The starting design was an antibody Fv set against a STAS/SEC14 domain-containing protein from an Anaerolineales bacterium, with its heavy-chain CDR-H3 loop at the centre of the interface.

Target: MKWELIHNTIDKILVVKTEGVLDLPSADRMRAEGWKVLKEHKYLRCLLDHSKADGISLSTLEIYDLPKRYKELNIPYNFRMAVVVPNTMQEDMAFFETVCRNNGYSVSVFFDHESALSWLKS

Starting design: VH: EVQLQQSGPELVKPGASVKISCKASGYIFAVYSINWVKQSHGKSLEWIGNIKHYNGDTSYNQKFKGKATLTVDKSSTTAYMELRSLTSEDSAVYYCTREMAYGDVLRYWGQGTTLTVSS VL: DIVMTQSHKFMSTSVGDRVSITCKASQDIIILVAWYQQKPGQSPKLLIYSADFRATGVPDRFTGSGSGTDFTFTISSVQAEDLAVYYCQQSYSTPYTFGGGTKLEIK

Structure prediction before any mutation:
């Protein structure tokens, strides 16, 4: 998986655009890189744009454990992450969204960039 | 609509090989894995293995290593399972399934292919 | 391998009754269980995953619960079309394994 980090300095939002297949090793690398940048710039909001991603290759256990990885990085609970995916992945993302929210993390899934951005600004 | 259309019933002799097809439609074939499941008459379900189309990776139940070989053909959006050195214990219904994106939840099922191994 | 045990091979019920089917894992699998329905002559159909998540299009009368090693699948008001074999499956680790099935019979 490849990703690009784009700074929205006006709204203090880090945009992460992905291509390829999301798997756990690449997700771990992306999270570490993105979190380092967020801390350096003191941003508390991220837009993760998977609209050009080819798919997700994570097990149910790997998704269930994602909040544990967030906790290991000391990601604060007031951090907000909007995730944009193709509309065809709506059912697939429901478990991820619920697991994150049940662990206290502010994560929401969207199917277009503007809805995600609007939610992050509210 | 997601659809998995399997090849028809097979009647084969012991020692032969058979290749069962699973034609996928209604989704981006390269994004999702195909799993294979065996159901012997009067018995439960057994997971055989899966194949990830996007990188060619396979994972097999150890019980079926050497028995089953999983492949895909991108141009025809078709997954295949070859079973070799057939015995009467290989007689079963075989299903292909498409998992959810986070693999291991068998969301969509083909209609099944009945294999009968008879001397 | 993780063994999934459904202690009842058969259960009899009547239309309108509440019925619960149990499944026990040989080790802690957290919430990582799925439930499938197989009607006569048909392929299995996913009803419940991750213990209590209902697959899209599955009626509200089908629910799941449990964590750790003990899991329950419940039909709140049985209908005639619910005559089937019900299987649990662990999604914790490979090889993914199924319970022996519970056949629901209507009196």
């Amino acid at each position: 998986m490849k990703w690009e980090l784009i700074h929205n300095t006006i709204d203090k939002i880090l945009v992460v655009k992905t291509e390829g297949v999301l798997d756990l090793p690449s997700a771990d690398r992306m999270r570490a890189e993105g979190w380092k940048v967020l801390k350096e710039h003191k941003y508390l909001r991220c837009l993760l744009d998977h609209s050009k991603a080819d798919g997700i290759s994570l097990s149910t256990l790997e998704i269930y454990d994602l909040p544990k990885r967030y906790k290991e990085l000391n990601i604060p609970y007031n951090f907000r992450m909007a995730v944009v995916v193709p509309n065809t992945m709506q059912e697939d993302m429901a478990f991820f969204e619920t697991v994150c929210r049940n662990n206290g993390y502010s994560v929401s899934v969207f199917f277009d960039h503007e809805s995600a951005l609007s939610w992050l600004k509210s | 609509e997601v659809q998995l259309q399997q090849s028809g019933p097979e009647l084969v002799k012991p020692g032969a090989s058979v290749k069962i097809s699973c034609k996928a439609s209604g989704y981006i074939f390269a994004v999702y894995s195909i799993n294979w499941v065996k159901q012997s008459h009067g018995k439960s379900l057994e997971w055989i293995g899966n194949i990830k189309h996007y990188n060619g990776d396979t994972s097999y139940n150890q019980k079926f290593k050497g028995k089953a070989t999983l492949t895909v053909d991108k141009s025809s959006t078709t997954a295949y399972m070859e079973l070799r050195s057939l015995t009467s214990e290989d007689s079963a219904v075989y299903y292909c399934t498409r998992e959810m994106a986070y693999g291991d939840v068998l969301r969509y099922w083909g209609q099944g292919t009945t294999l009968t191994v008879s001397s | 391998d993780i063994v999934m045990t459904q202690s009842h091979k058969f259960m009899s019920t009547s239309v309108g009754d509440r019925v619960s089917i149990t499944c026990k894992a040989s080790q802690d699998i957290i919430i990582l269980v799925a439930w499938y329905q197989q009607k006569p002559g048909q392929s299995p159909k996913l009803l419940i995953y991750s213990a209590d998540f209902r697959a899209t299009g599955v009626p509200d009368r089908f629910t799941g619960s449990g964590s750790g090693t003990d899991f329950t699948f419940t039909i709140s008001s049985v209908q005639a079309e619910d005559l089937a074999v019900y299987y649990c499956q662990q999604s914790y680790s490979t090889p993914y394994t199924f319970g022996g099935g519970t056949k629901l019979e209507i009196k």

Residues are numbered sequentially along each chain, not by an antibody scheme. All structures, and all gains, losses and neutral effects, are computed estimates rather than measurements.

In CDR-H3, heavy-chain Tyr102 lay among target Leu58, Thr60, Ile63, Asp92 and Phe95. Heavy-chain Gly103 and Asp104 hydrogen-bonded to target Leu58 and Thr60, respectively, and heavy-chain Arg107 formed a salt bridge with target Glu91. The light-chain loops covered target Leu61, Tyr64, Phe95 and Thr98. Each mutant was built on, and compared with, the reference: the best design up to that point, initially the starting design.

Heavy-chain Tyr108Pro was predicted to diminish binding sharply. The tyrosine, at the end of CDR-H3, had only grazed target Glu91, yet the mutant could not be placed reliably on the target. Proline restricts the backbone and removes its amide hydrogen, so it may have distorted the loop.

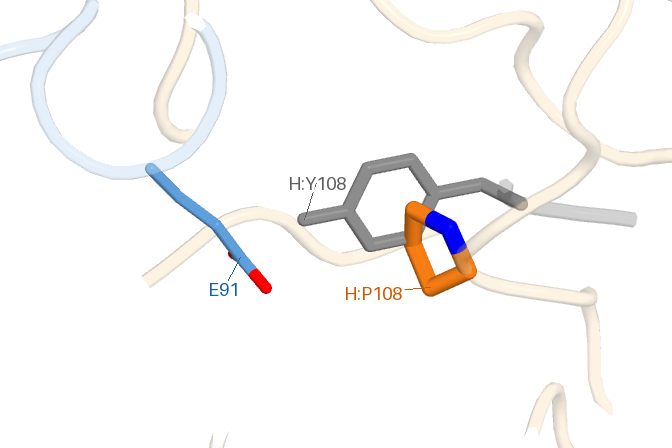
Heavy-chain Tyr108Pro near target Glu91, with the old side chain in gray, the new one in orange and the target in blue. Each close-up shows one of several predicted models, with close polar atoms joined by dashes; the discussion ignores those that don't recur across predictions.

Light-chain Tyr49Asn was predicted to be harmful. This framework tyrosine had lain at the fringe of target Glu91 and Phe95, and without it no dependable binding mode emerged. Such light contact hardly explains the loss; the ring may have supported neighbouring loops.

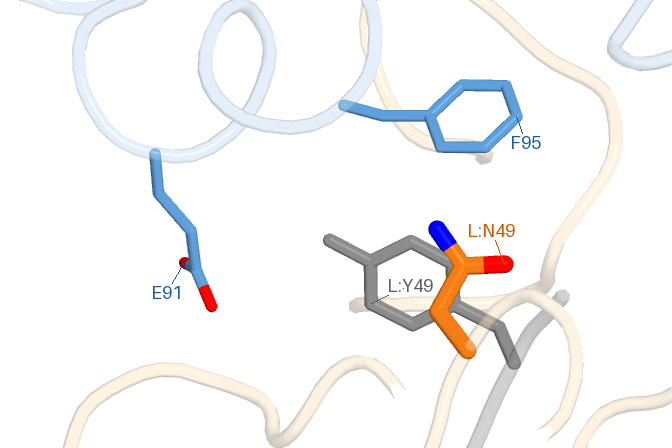
Light-chain Tyr49Asn with target Glu91 and Phe95.

For heavy-chain Arg107Gly, the prediction was greatly diminished binding. Glycine could replace neither the arginine's packing against target Glu91 nor its salt bridge, and the modelled complex became uncertain. The charge pair probably helped anchor CDR-H3.

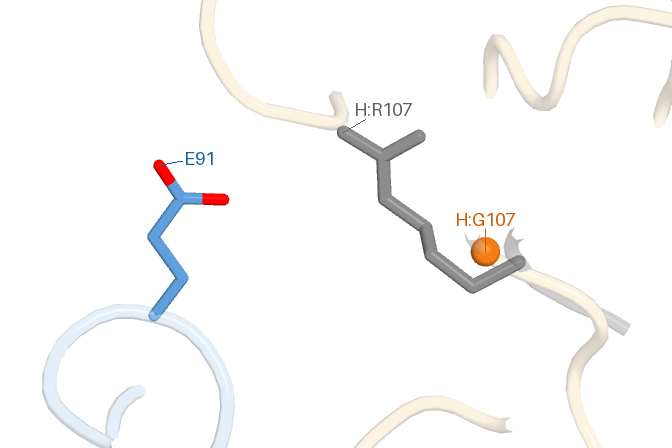
Heavy-chain Arg107Gly beside target Glu91.

Heavy-chain Asp104Gly, combined with light-chain Leu32Phe, Ala55Asp and Tyr92His, was predicted to be very harmful. No reliable placement was found. The mutant lacked the carboxylate that had bonded to target Thr60, altered the side chains covering target Leu61, and put an acid at a position bordering target Glu91. Any of these could have contributed.

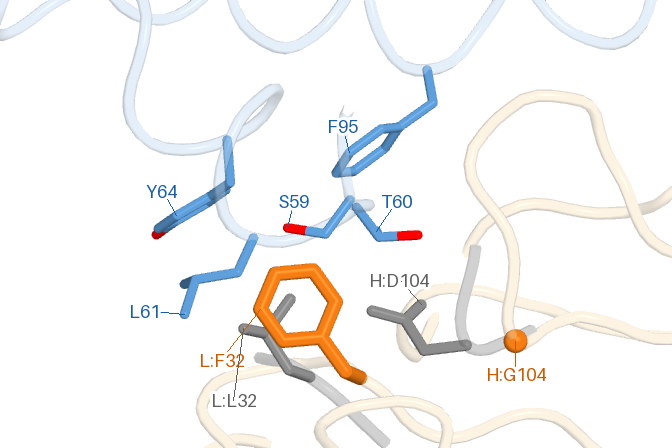
Light-chain Leu32Phe and heavy-chain Asp104Gly with target Ser59, Thr60, Leu61, Tyr64 and Phe95.

Heavy-chain Ser33Thr was predicted to boost binding, and it became the reference. Neither serine nor threonine made lasting contact with the target. However, heavy-chain Phe29 now settled against target Asp54, Gly55 and Ile56, while heavy-chain Tyr54 let go of target Ser57. The branched threonine may have acted indirectly, by repositioning CDR-H1.

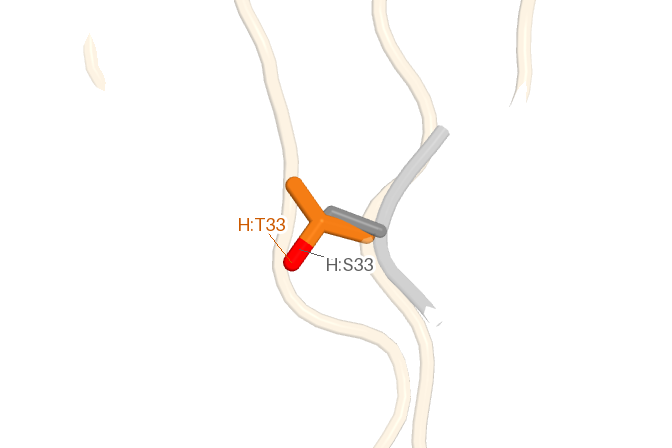
Heavy-chain Ser33Thr, with no target residue near enough to be drawn.

Heavy-chain Arg107Tyr was predicted to diminish binding severely. Like glycine, tyrosine left the complex without a well-defined arrangement. A large and a tiny neutral residue had now fared alike, suggesting that bulk could not substitute for a positive charge opposite target Glu91.

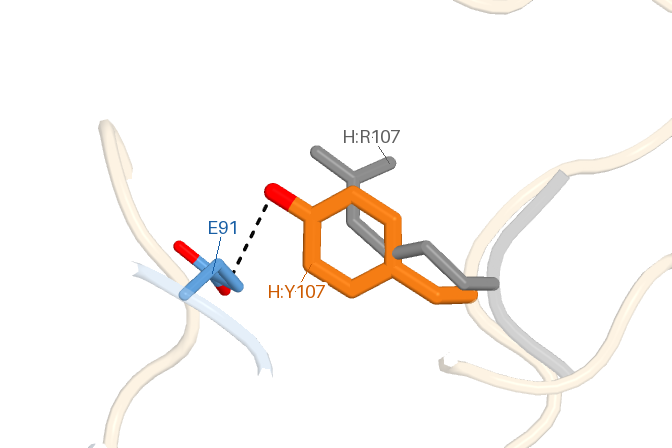
Heavy-chain Arg107Tyr beside target Glu91.

In CDR-L3, light-chain Tyr92Trp was predicted to be harmful. The larger ring rested on target Leu61 as tyrosine had, finding no new partner. Far away, heavy-chain Ala30 lost a backbone hydrogen bond to target Asp54 and heavy-chain Val31 gained contact with target Gly55. The local contacts offered no clear explanation.

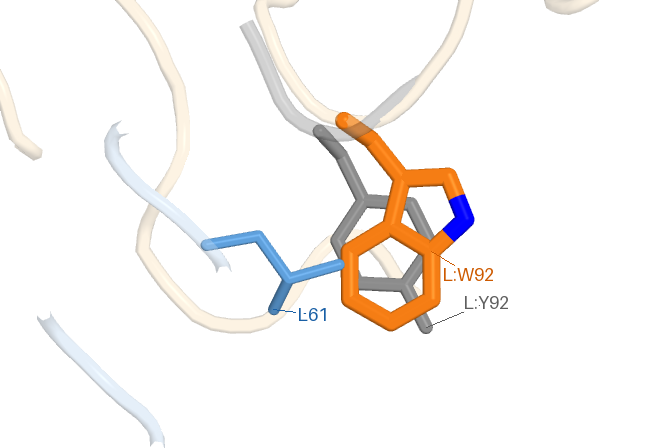
Light-chain Tyr92Trp against target Leu61.

Together, heavy-chain Phe29Trp, Val31Ile and Tyr102Asp and light-chain Ile31Phe were predicted to diminish binding. The enlarged CDR-H1 residues stayed on the target loop around Asp54, but the light-chain phenylalanine missed target Phe95, which isoleucine had reached. Heavy-chain Asp102 bonded to the target backbone at Ala94, Phe95 and Phe96, while abandoning target Ile56, Leu58 and Ile63. Placing a charge in this largely hydrophobic pocket may have been costly, though the mutation was not tested alone.

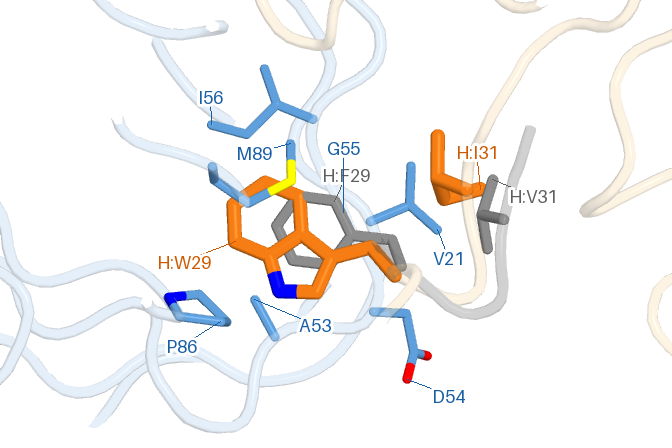
Heavy-chain Phe29Trp and Val31Ile with target Val21, Ala53 to Ile56, Pro86 and Met89.

A large drop in binding was predicted for heavy-chain Tyr108Arg. Arginine turned the marginal contact with target Glu91 into a salt bridge, but light-chain Tyr49 lost a hydrogen bond to that residue's backbone, and CDR-H1 lost contacts with target Asp54 and Ile56. As with proline, the result suggested that the tyrosine had a structural role, for which an extra charge pair did not compensate.

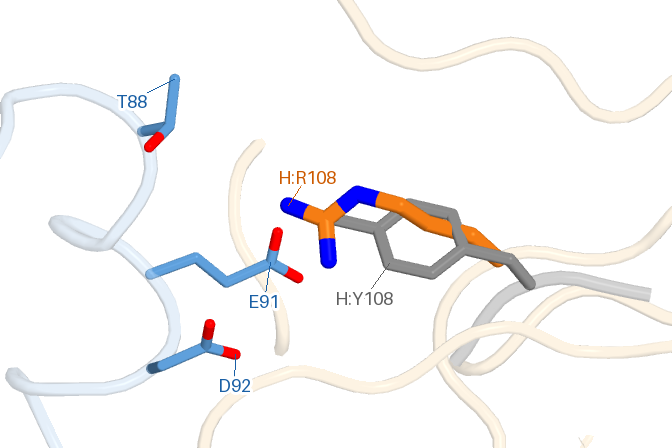
Heavy-chain Tyr108Arg near target Thr88, Glu91 and Asp92.

Light-chain Phe53Ile, in CDR-L2, was predicted to diminish binding. Phenylalanine had spanned target Ala94, Phe95 and Thr98, whereas isoleucine reached only Phe95. A broad, flat ring apparently covered this helical surface better than a shorter, branched side chain.

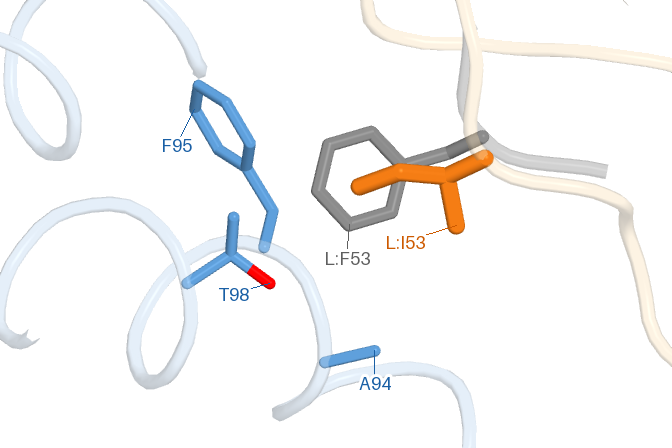
Light-chain Phe53Ile with target Ala94, Phe95 and Thr98.

The combination of heavy-chain Phe29Gln and Asp104Asn with light-chain Phe53Trp was predicted to be highly harmful. Its position on the target was unresolved. Glutamine brought a polar group to a patch including target Ile56, Pro86 and Met89, asparagine removed the charge beside target Thr60, and tryptophan added bulk over target Phe95. Their effects could not be separated.

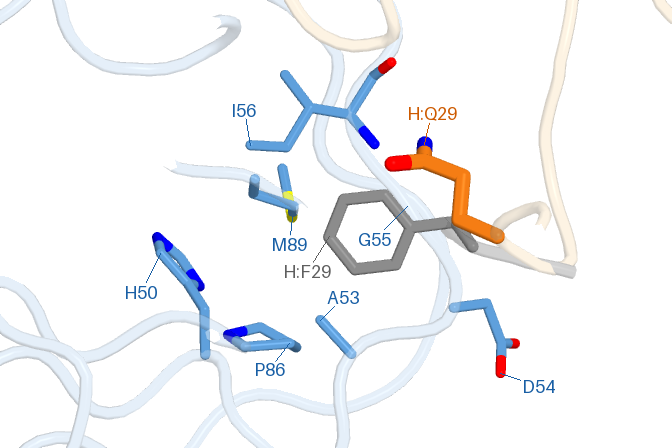
Heavy-chain Phe29Gln with target His50, Ala53 to Ile56, Pro86 and Met89.

Heavy-chain Phe29Leu, Tyr54Leu and Asp104Glu, together with light-chain Phe53Tyr, were predicted to be harmful. Each substitution gave up some contact. Heavy-chain Leu29 kept only target Met89, and heavy-chain Leu54 scarcely reached target Val21. The longer glutamate retained a hydrogen bond to target Thr60 but lost those involving backbone atoms, while the light-chain tyrosine no longer met target Ala94. Small losses may have added up.

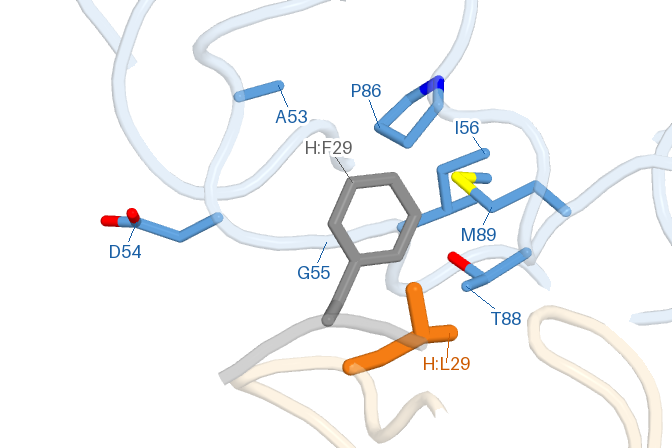
Heavy-chain Phe29Leu with target Ala53 to Ile56, Pro86, Thr88 and Met89.

Heavy-chain Tyr102Ile was predicted to be helpful and was carried into the reference. Isoleucine kept the contacts with target Ile56, Ile63 and Met93, added Met89, and relinquished Leu58, Asp92 and Phe96. A compact aliphatic side chain seemingly suited this hydrophobic pocket better than a long ring tipped with a hydroxyl, a reading also consistent with the earlier aspartate mutant.

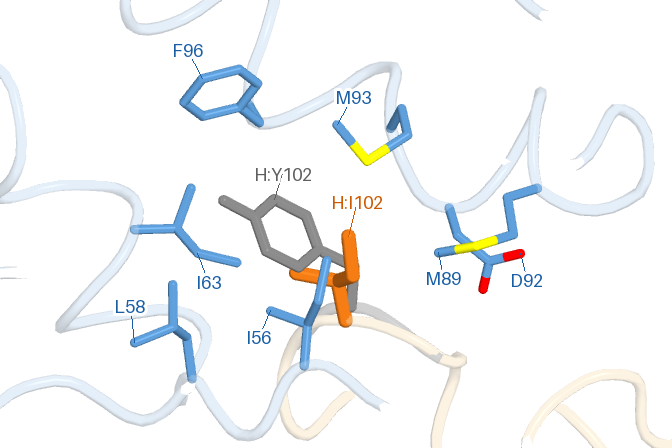
Heavy-chain Tyr102Ile among target Ile56, Leu58, Ile63, Met89, Asp92, Met93 and Phe96.

A boost in binding was predicted for heavy-chain Ala30Arg and Arg107Lys with light-chain Ile30Lys and Leu32Val, and all four entered the reference. Heavy-chain Arg30 preserved the backbone bond to target Asp54, and heavy-chain Lys107 preserved the salt bridge to target Glu91. Light-chain Val32 still touched target Thr60 and Leu61, and its smaller size may have let heavy-chain Asp104 pack against Thr60, as it now did. Light-chain Lys30 stayed on target Tyr64, though close to the like charge of target Lys68. No single mutation could be credited.

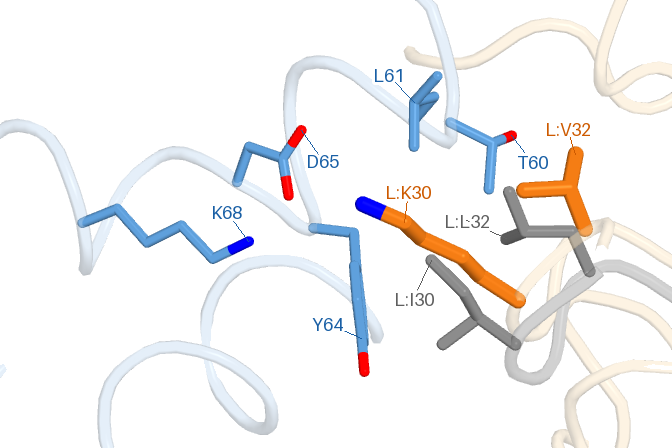
Light-chain Ile30Lys and Leu32Val with target Thr60, Leu61, Tyr64, Asp65 and Lys68.

Heavy-chain Ala101Leu, Ile102Val and Lys107Arg were jointly predicted to boost binding, giving a new reference. Each kept its predecessor's partners on the target: Met89 and Asp92 for leucine; Ile56, Ile63, Asp92 and Met93 for valine; and Glu91 for the restored arginine. Elsewhere, heavy-chain Arg30 lost its backbone bond to target Asp54. The contacts did not account for the gain, although redistributing hydrophobic bulk along CDR-H3 may have improved the fit.

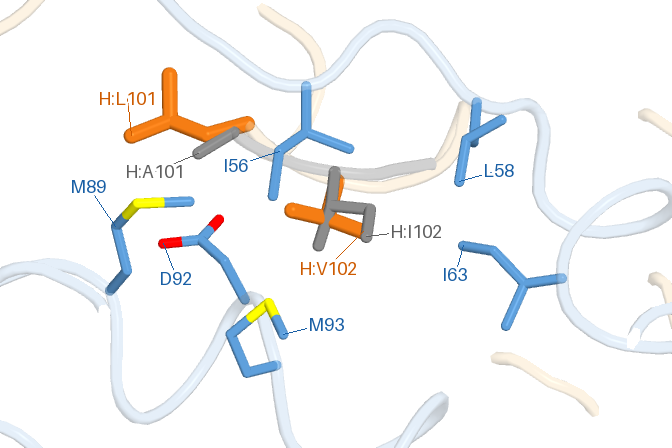
Heavy-chain Ile102Val and Ala101Leu with target Ile56, Leu58, Ile63, Met89, Asp92 and Met93.

Heavy-chain Ile28Val, Met100Val and Arg107Ile, with light-chain Thr56Val, were predicted to diminish binding greatly. Heavy-chain position 28 remained off the interface, and position 100 shifted from target Glu91 to Asp92. Heavy-chain Ile107 and light-chain Val56 still touched target Glu91, but the salt bridge and hydrogen bonds they replaced were gone. Surrounding that carboxylate with nonpolar groups was a likely cost, despite a new salt bridge between heavy-chain Arg98 and target Asp92.

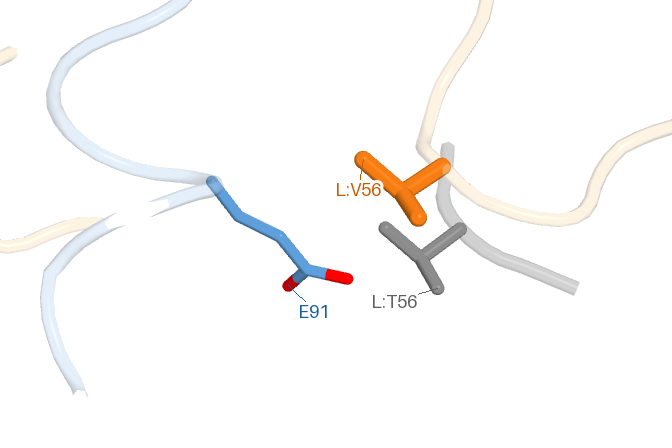
Light-chain Thr56Val beside target Glu91.

Heavy-chain Arg107Lys with light-chain Tyr49Ser, Ser50Gly and Tyr92His was predicted to be harmful. Lysine kept the salt bridge to target Glu91, and histidine stayed on target Leu61. However, light-chain Ser49 fell out of contact, light-chain Gly50 only brushed target Phe95, and light-chain Ile31 lost it. Since the lysine had been tolerated earlier, thinner coverage of target Phe95 was a plausible cause.

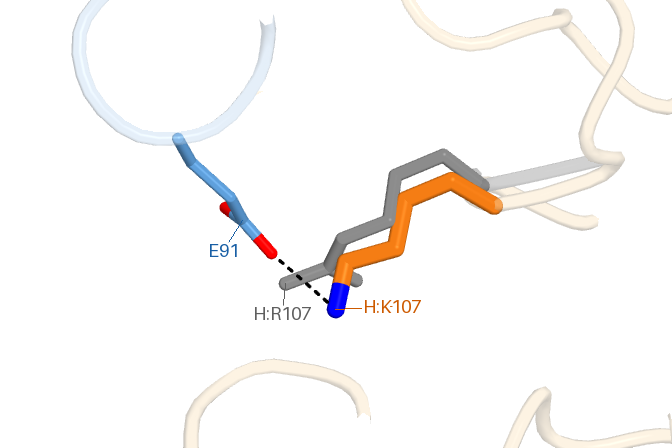
Heavy-chain Arg107Lys beside target Glu91.

The best design overall was therefore the reference carrying heavy-chain Ala30Arg, Ser33Thr, Ala101Leu and Tyr102Val and light-chain Ile30Lys and Leu32Val. It was predicted to bind far better than the starting design, with a confidently modelled interface in which heavy-chain Arg30 formed a salt bridge with target Asp54.

Final design: VH: EVQLQQSGPELVKPGASVKISCKASGYIFRVYTINWVKQSHGKSLEWIGNIKHYNGDTSYNQKFKGKATLTVDKSSTTAYMELRSLTSEDSAVYYCTREMLVGDVLRYWGQGTTLTVSS VL: DIVMTQSHKFMSTSVGDRVSITCKASQDIKIVVAWYQQKPGQSPKLLIYSADFRATGVPDRFTGSGSGTDFTFTISSVQAEDLAVYYCQQSYSTPYTFGGGTKLEIK

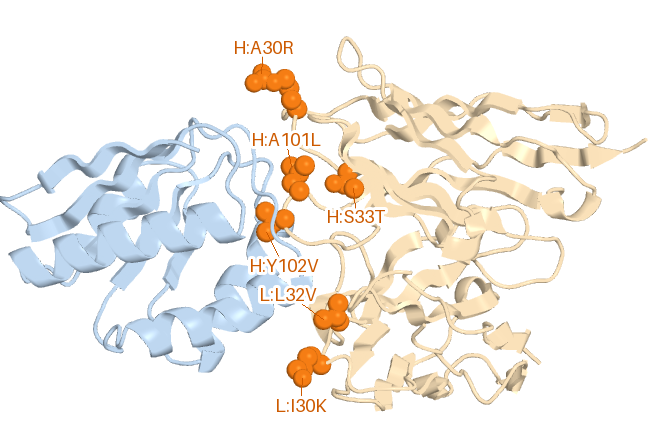
The whole final complex, with the target in pale blue, the binder in pale orange and the side chains that differ from the start as orange spheres.

Overall, the predictions favored polar anchors around a hydrophobic core. Target Glu91 called for arginine or lysine at heavy-chain 107, supported by hydrogen bonds from light-chain Thr56. The target backbone at Leu58 and Thr60 was held by heavy-chain Gly103 and Asp104, and the aspartate was replaced only in combinations that fared worse. The pocket formed by target Ile56, Ile63 and Met93 suited isoleucine or valine at heavy-chain 102, while heavy-chain Leu101 and Phe29 covered target Met89. Target Phe95 and Thr98 favored phenylalanine at light-chain 53, and target Leu61 favored tyrosine at light-chain 92. Threonine was preferred at heavy-chain 33 despite lying off the interface. The predictions argued against neutralizing heavy-chain 107, thinning the cover over target Phe95, and replacing heavy-chain Tyr108 or light-chain Tyr49, which appeared to matter more than their slight contacts suggested.